# Varying a nanobody against a phage gp6-like connector protein

Our target is the phage gp6-like head-tail connector protein from Bacillota.

Target sequence: MIVSLAEAKEWLTVDYDDKDNDIQLLCDSAEAYLFNATGITFDNTNPLAKLYCRVLITDWFDNNGLMTDKVSEKARFSLQSIMLQLQYSYTVDTTTTTGV

Starting nanobody, numbered sequentially like the target: QVQLQESGGGLVQAGDSLRLSCTTSGSTSSIFGTGWFRQAPGEEREFGASISKLGGTLYADSVKGRFTISRDNAKNTVYLQMNSLKAEDTAVYYCAARTLIGGNDEEYYDYWGQGTQVTVSS

Predicted starting complex, target first:
Amino acid sequence: MIVSLAEAKEWLTVDYDDKDNDIQLLCDSAEAYLFNATGITFDNTNPLAKLYCRVLITDWFDNNGLMTDKVSEKARFSLQSIMLQLQYSYTVDTTTTTGV
Amino acid sequence: QVQLQESGGGLVQAGDSLRLSCTTSGSTSSIFGTGWFRQAPGEEREFGASISKLGGTLYADSVKGRFTISRDNAKNTVYLQMNSLKAEDTAVYYCAARTLIGGNDEEYYDYWGQGTQVTVSS
């Protein structure tokens, strides 16, 4: 789990509960999107993975909460920048080998 | 902007191994992921395996445990090691690269090689 429901609600400035199921789905979808892009399962300890998910969740929420693989052009540029930083800070040895 | 060239295809017997290579050239620093797709006669092209710039790997269920994707960044080459080959693995194998962020579906792959034939006789 990269993003909790509570974190997402804080980011979206949502202080009510009637969209909790929708927001949880956005959190799960953002994590899946990052996994499909990278083949890497991140957790809540990577701040760049969190930022990547925040951009997705916010963009999708602003678009009627639709779960798509489409993002706005502004979001796409932000995601590309974050991905480049992830690549720079992340090493193959932490992802594909069992401690060798 | 990005060119891909596959090699290593051929005719083998069931149970054999074969290693495919995909060499990329051009704007290779812009590649976020490289993958192998395959198309059997009369079938739609299907995902086989992919490796991202971060080194994460994804496999179709039909090849998991038998195929291994790897990368040599010094040679700009991605390999597909295919072990325990079966007649059902017979297909044209395409190397593909995606330069855009997104999912891993075929539609995200914007550069494609010409394909290499792999034939597995039983």

All the structures and binding effects we discuss come from computer prediction, not from the bench.

## 1. L54M

L54M on the binder leaves predicted binding level with the reference, our best design so far. In CDR2, leucine rests against target T38, Q87 and Y90. The longer methionine also reaches I40, F42 and L86, but binder R98 loses its packing against target A37. We keep leucine.

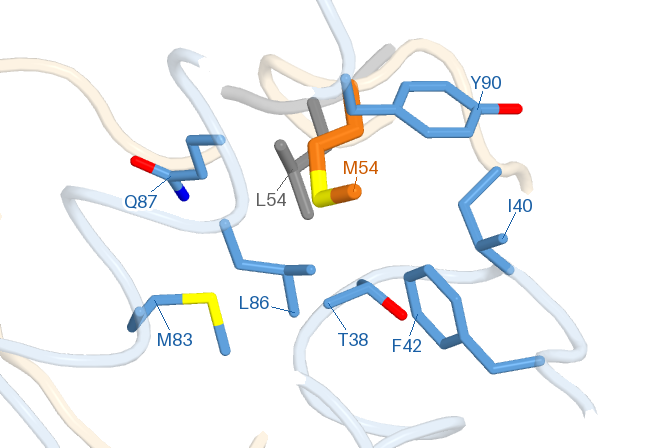
L54M beside target T38, I40, F42, L86, Q87 and Y90, with the old side chain gray, the new one orange and target residues blue. These views use one predicted model apiece and draw its polar contacts as dashes; the text counts only contacts that most of the models share.

## 2. L58V

In the modelled complex, L58V is an affinity-neutral swap. This CDR2 leucine lies against target F35, N36 and G39. The shorter valine gives up G39, while binder N104 gains a hydrogen bond to the N36 backbone. The reference stands.

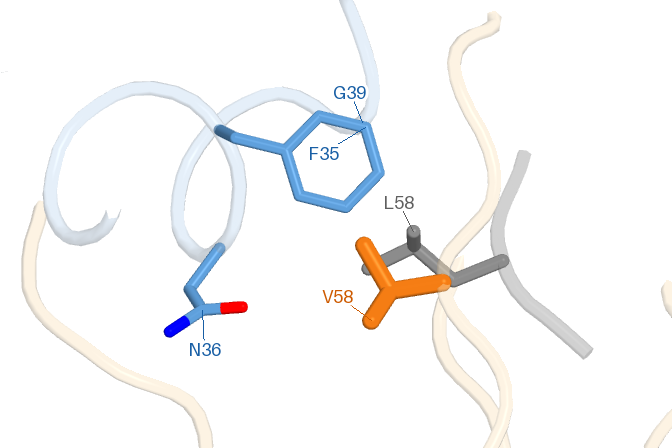
L58V with target F35, N36 and G39.

## 3. L54G/G102V

The L54G/G102V variant is predicted to bind less avidly than the reference, and no reliable pose emerges. Glycine removes the side chain that meets target T38, Q87 and Y90. In CDR3, valine adds bulk where G102 skims target Y33, N36 and A37. Either could be responsible, and we keep neither.

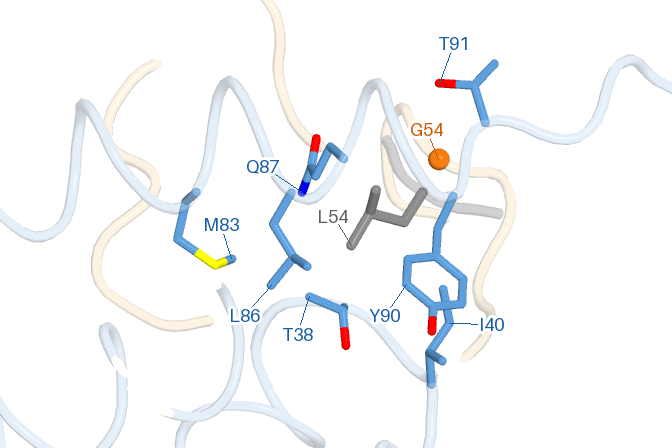
L54G with target T38, Q87 and Y90.

## 4. G55V

With G55V, the binder is expected to hold the target more loosely. This CDR2 glycine only grazes target V92, and the valine variant cannot be placed with confidence. Perhaps the loop needs glycine's backbone freedom, so we leave it.

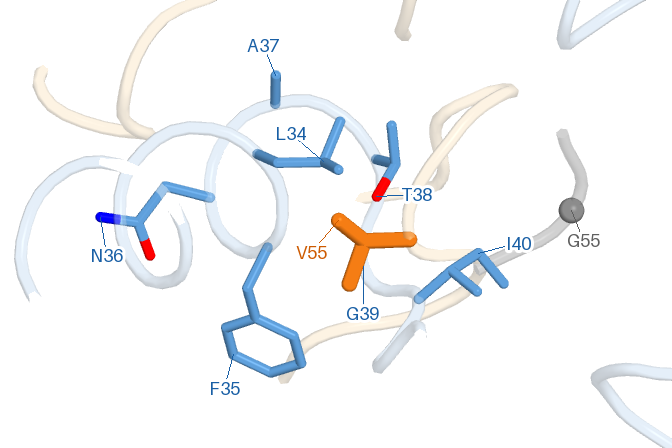
G55V laid onto the earlier design's pose, near target residues L34 to I40.

## 5. L100P

The predicted effect of L100P, judged against the reference, is an improvement. This CDR3 leucine has no consistent partner, whereas proline settles against M83 and L84 on a target helix. Binder I101 lets go of M83, and binder F32 picks up target T38. Proline's ring may both stiffen the loop and suit this nonpolar patch. This is our new reference.

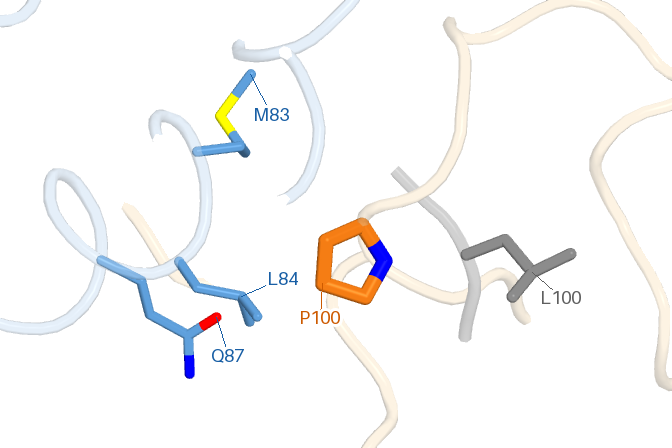
L100P with target M83, L84 and Q87, the old binder laid onto the new pose.

## 6. Y108D

Taken alone, Y108D may well tighten binding, according to the prediction. By now this CDR3 tyrosine only brushes target Y33, and aspartate finds no lasting partner. Binder N104 does gain a hydrogen bond to the target's N36 backbone, so the benefit could be indirect. We carry Y108D forward.

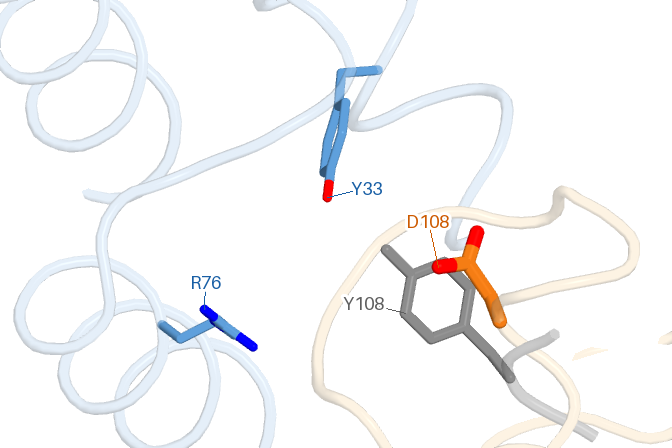
Y108D with target Y33 and R76.

## 7. F32V

F32V on the binder sends predicted binding far below the reference. In CDR1, phenylalanine spans target T38, M83 and Q87. With valine there is no dependable pose, plausibly because its short side chain cannot bridge that space. Phenylalanine stays.

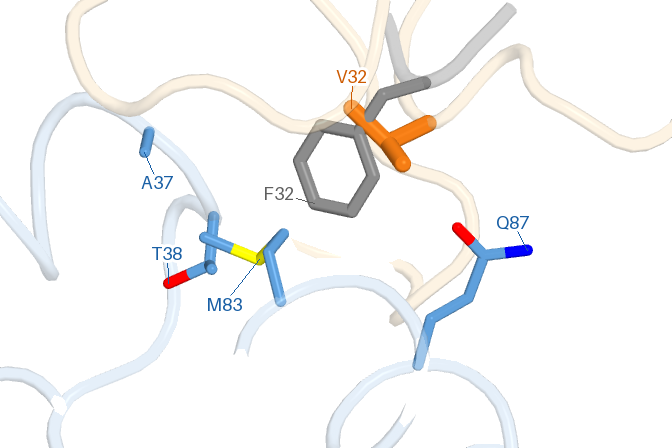
F32V with target A37, T38, M83 and Q87.

## 8. S52L/K53N

For the modelled complex, S52L/K53N is a strongly affinity-reducing change, with no trustworthy pose. In CDR2, S52 hydrogen-bonds to the backbone of target T38, and K53 leans on target Q87. Leucine cannot make that bond, and asparagine lacks lysine's reach. We cannot separate the effects, and drop both swaps.

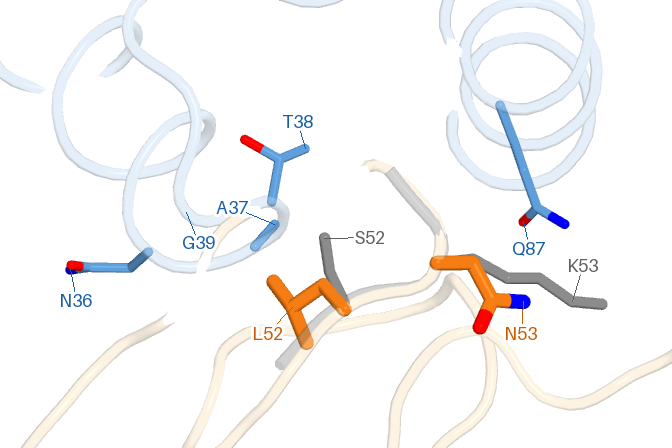
S52L/K53N with target A37, T38, G39 and Q87.

## 9. L54M/N104S

The L54M/N104S variant is likely, by prediction, to bind less avidly than the reference. Methionine adds target F42 to leucine's partners. But in CDR3, serine loses asparagine's hydrogen bond to the target's N36 backbone and hardly reaches that residue. The pose shifts, and binder G103 loses its backbone bond to target Y33, which binder I101 now touches. Since L54M was neutral earlier, we suspect N104S, though it is never tried alone. We keep neither.

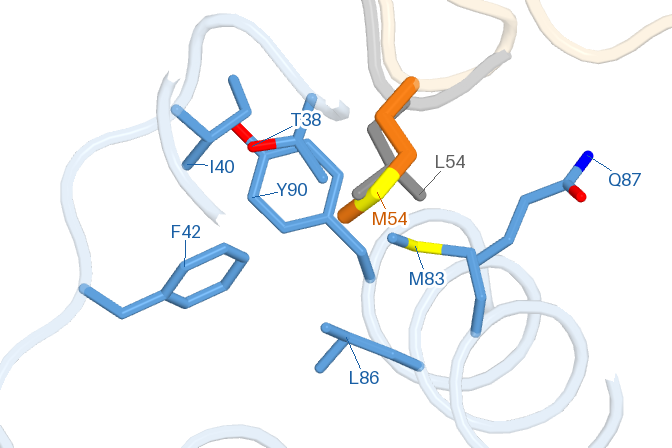
L54M with target T38, I40, F42, L86, Q87 and Y90.

## 10. I101R

Once I101R is in place, the binder is predicted to grip the target more tightly. In CDR3, isoleucine lies against target R76 and Q80. Arginine keeps that packing and adds a salt bridge to target E73. It also brings positive charge near R76, but binder D108 now forms a salt bridge with R76, which may offset the repulsion. This becomes the reference.

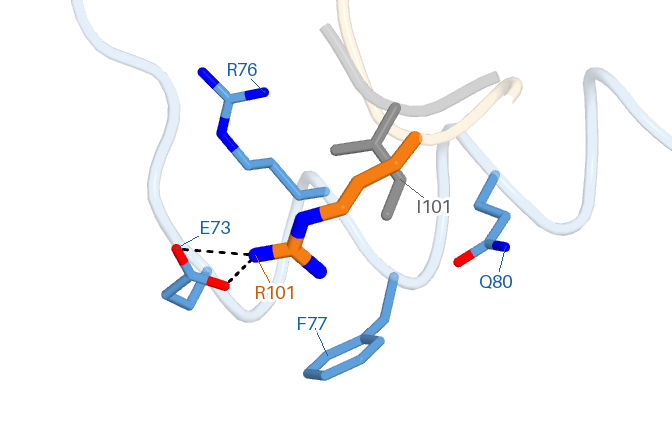
I101R with target E73, R76, F77 and Q80.

## 11. L54V/R101Y

The computed effect of L54V/R101Y on binding is a large reduction. Valine falls short of target I40, which leucine reaches in the reference. Tyrosine still lies against target R76 and Q80 but cannot form the E73 salt bridge, and binder D108 loses its bridge to R76. Both packing and charge pairing suffer, so we cannot apportion the loss. The reference stands.

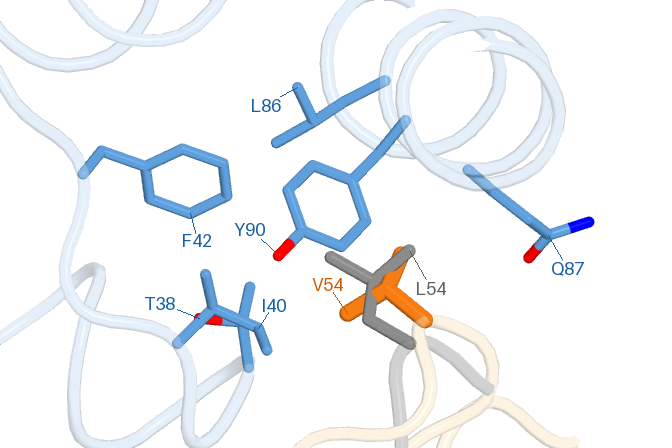
L54V with target T38, I40, Q87 and Y90.

## 12. G56Q

On its own, G56Q may well bind far less tightly than the reference, the prediction suggests. This CDR2 glycine sits lightly against target T38, G39 and I40, where a helix gives way to a loop. Glutamine yields no convincing pose, possibly for lack of room. We retain glycine.

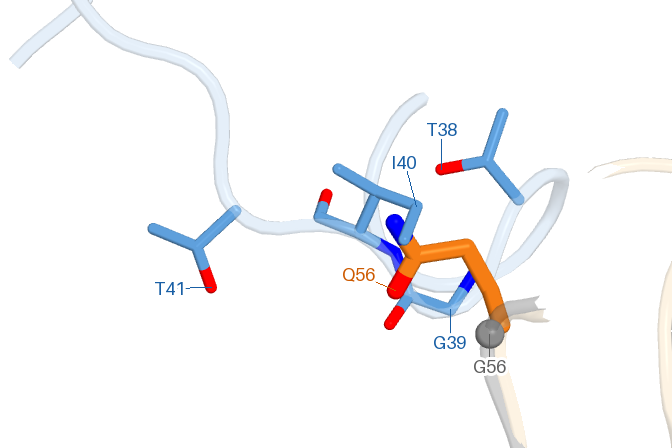
G56Q laid onto the earlier design's pose, with target T38, G39, I40 and T41.

## 13. G102W

G102W on the binder takes predicted binding sharply down. This CDR3 glycine skims target Y33, A37, Y52 and R76. Tryptophan presses against Y33 and L79, and its backbone hydrogen-bonds to target Y52. Yet the pose moves, pulling binder P100 off target M83 and breaking binder R101's bridge to E73. The new contacts seem to cost more than they bring, so glycine stays.

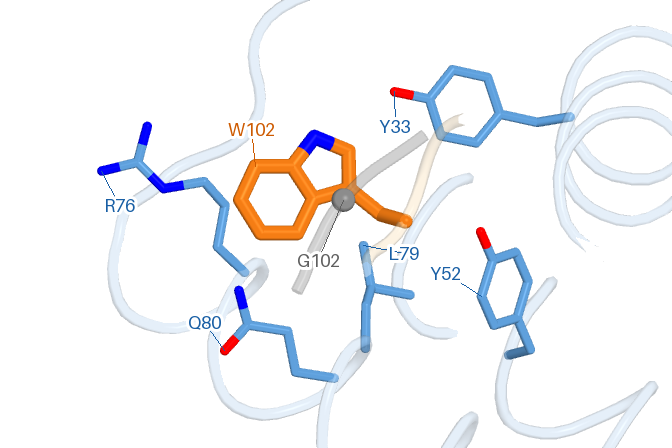
G102W with target Y33, Y52, R76 and L79.

## 14. L54M/L58V

In the modelled complex, L54M/L58V is an affinity-enhancing change. Methionine keeps target T38, I40, Q87 and Y90 and extends to F42 and L86, a nonpolar patch suited to its flexible chain. Valine holds target F35 and N36 and releases G39. Each swap was neutral on the starting design, and we cannot tell whether their pairing or the altered CDR3 makes the difference. Both join the reference.

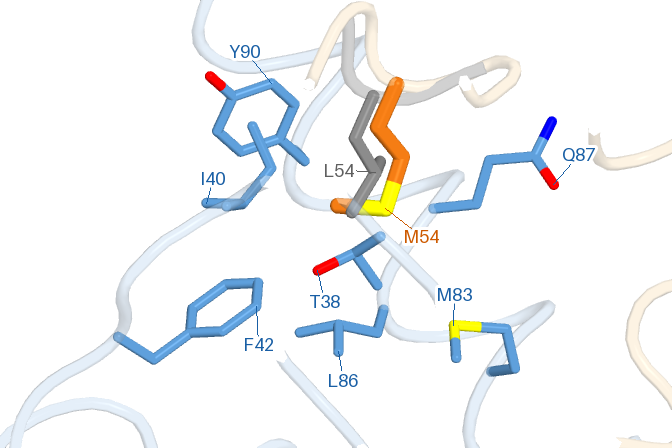
L54M with target T38, I40, F42, L86, Q87 and Y90.

## 15. R98F/R101E

The R98F/R101E variant is predicted to bind much less avidly than the reference, and has no credible pose. In CDR3, R98 hydrogen-bonds to the backbone of target A37, which a phenylalanine side chain cannot do. Glutamate at 101 would face target E73 with like charge, in place of a salt bridge. Either might explain the result, and both arginines stay.

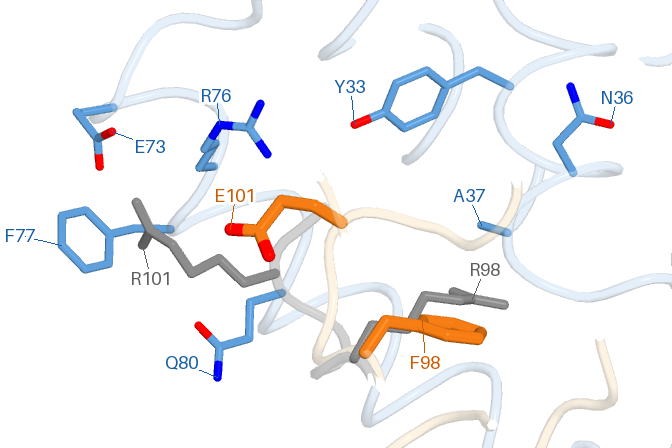
R98F/R101E laid onto the earlier design's pose, with target A37, E73, R76 and Q80.

## 16. S52V

With S52V, the binder is expected to bind more loosely. Valine still touches target T38 but lacks serine's hydroxyl for bonding to its backbone, and binder F32 loses contact with T38 too. This time the swap is alone, suggesting that a small polar side chain matters here. We keep serine.

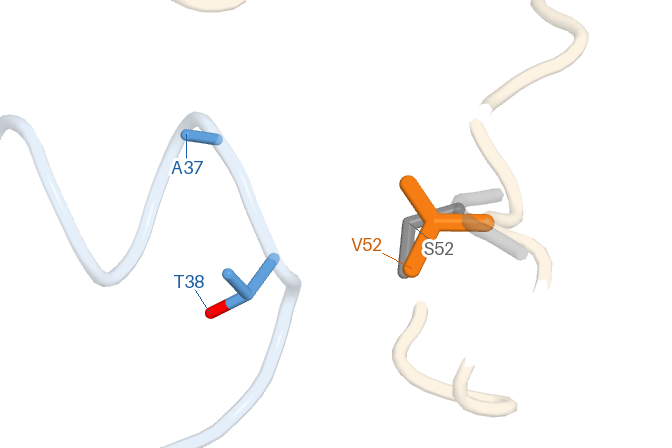
S52V with target A37 and T38.

## 17. D105N

The predicted effect of D105N, relative to the reference, is neutral. Neither aspartate nor asparagine engages the target consistently from this CDR3 position, so its charge appears to matter little. The reference is unchanged.

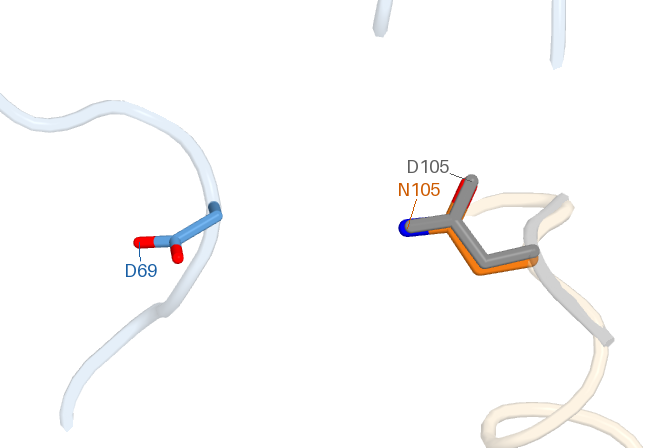
D105N with target D69.

## 18. F32W/S52H

Taken together, F32W/S52H may well bind far less tightly than the reference, by prediction. Tryptophan keeps target M83 and Q87 but loses T38, while histidine touches T38 without serine's hydrogen bond. Further off, binder M54 loses target F42, and binder R101 loses its E73 bridge and its backbone bond to R76. The larger side chains may unseat the interface, though we cannot single one out. We keep neither.

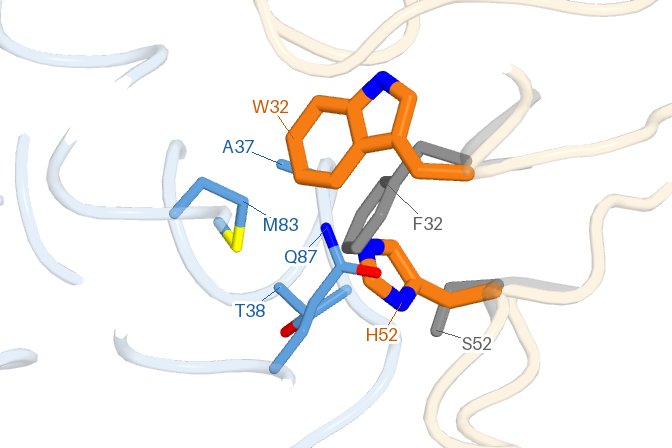
F32W/S52H with target A37, T38, M83 and Q87.

## 19. G102S

G102S on the binder brings predicted binding down from the reference. Serine brushes target Y33, A37 and R76 much as glycine does, losing only a faint touch on target Y52. The contacts hardly explain this, but all our replacements here fit a loop that needs glycine's smallness or flexibility. Glycine remains.

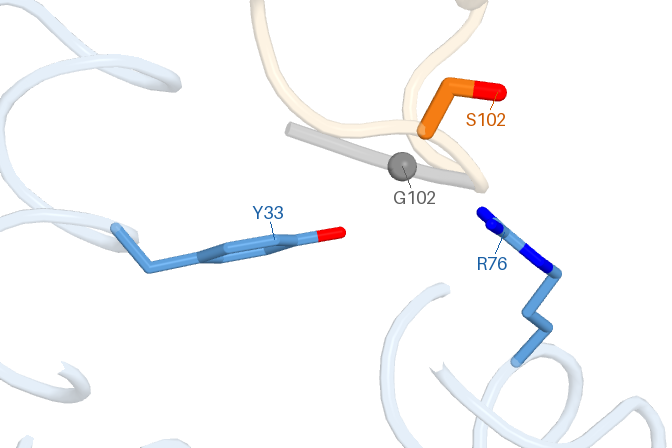
G102S with target Y33 and R76.

## What the target wants

Our best design is variant 14, carrying L54M/L58V/L100P/I101R/Y108D. It has a confidently modelled interface and is predicted to bind far better than the starting nanobody.

Final sequence: QVQLQESGGGLVQAGDSLRLSCTTSGSTSSIFGTGWFRQAPGEEREFGASISKMGGTVYADSVKGRFTISRDNAKNTVYLQMNSLKAEDTAVYYCAARTPRGGNDEEDYDYWGQGTQVTVSS

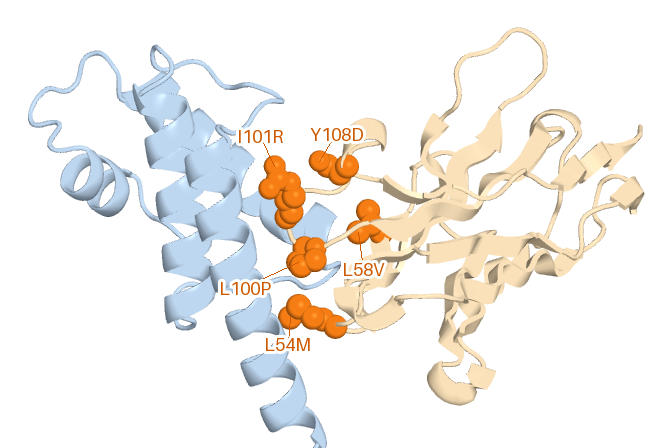
The final complex, with the target pale blue, the binder pale orange and side chains that differ from the start as orange spheres.

The predictions favor well-fitted nonpolar side chains along the target's M83 to Y90 helix and the nearby loop. That means phenylalanine at binder 32 against target T38, M83 and Q87, and proline at 100 against Q80, M83 and L84. They also favor a long residue at binder 54, with methionine reaching target I40, F42 and L86 and valine accompanying it at 58.

Around target N36 to T38, they favor side chains that hydrogen-bond to the backbone, as binder S52, R98 and N104 do. At the charged patch, they favor binder R101 pairing with target E73, and binder D108 with target R76.

They argue against shrinking binder F32 or putting larger side chains in place of S52, and variants that shorten position 54 or remove R101's positive charge also fare poorly, though only in combinations. Finally, they favor keeping binder G55, G56 and G102, where added bulk lowers predicted binding even when it makes new contacts.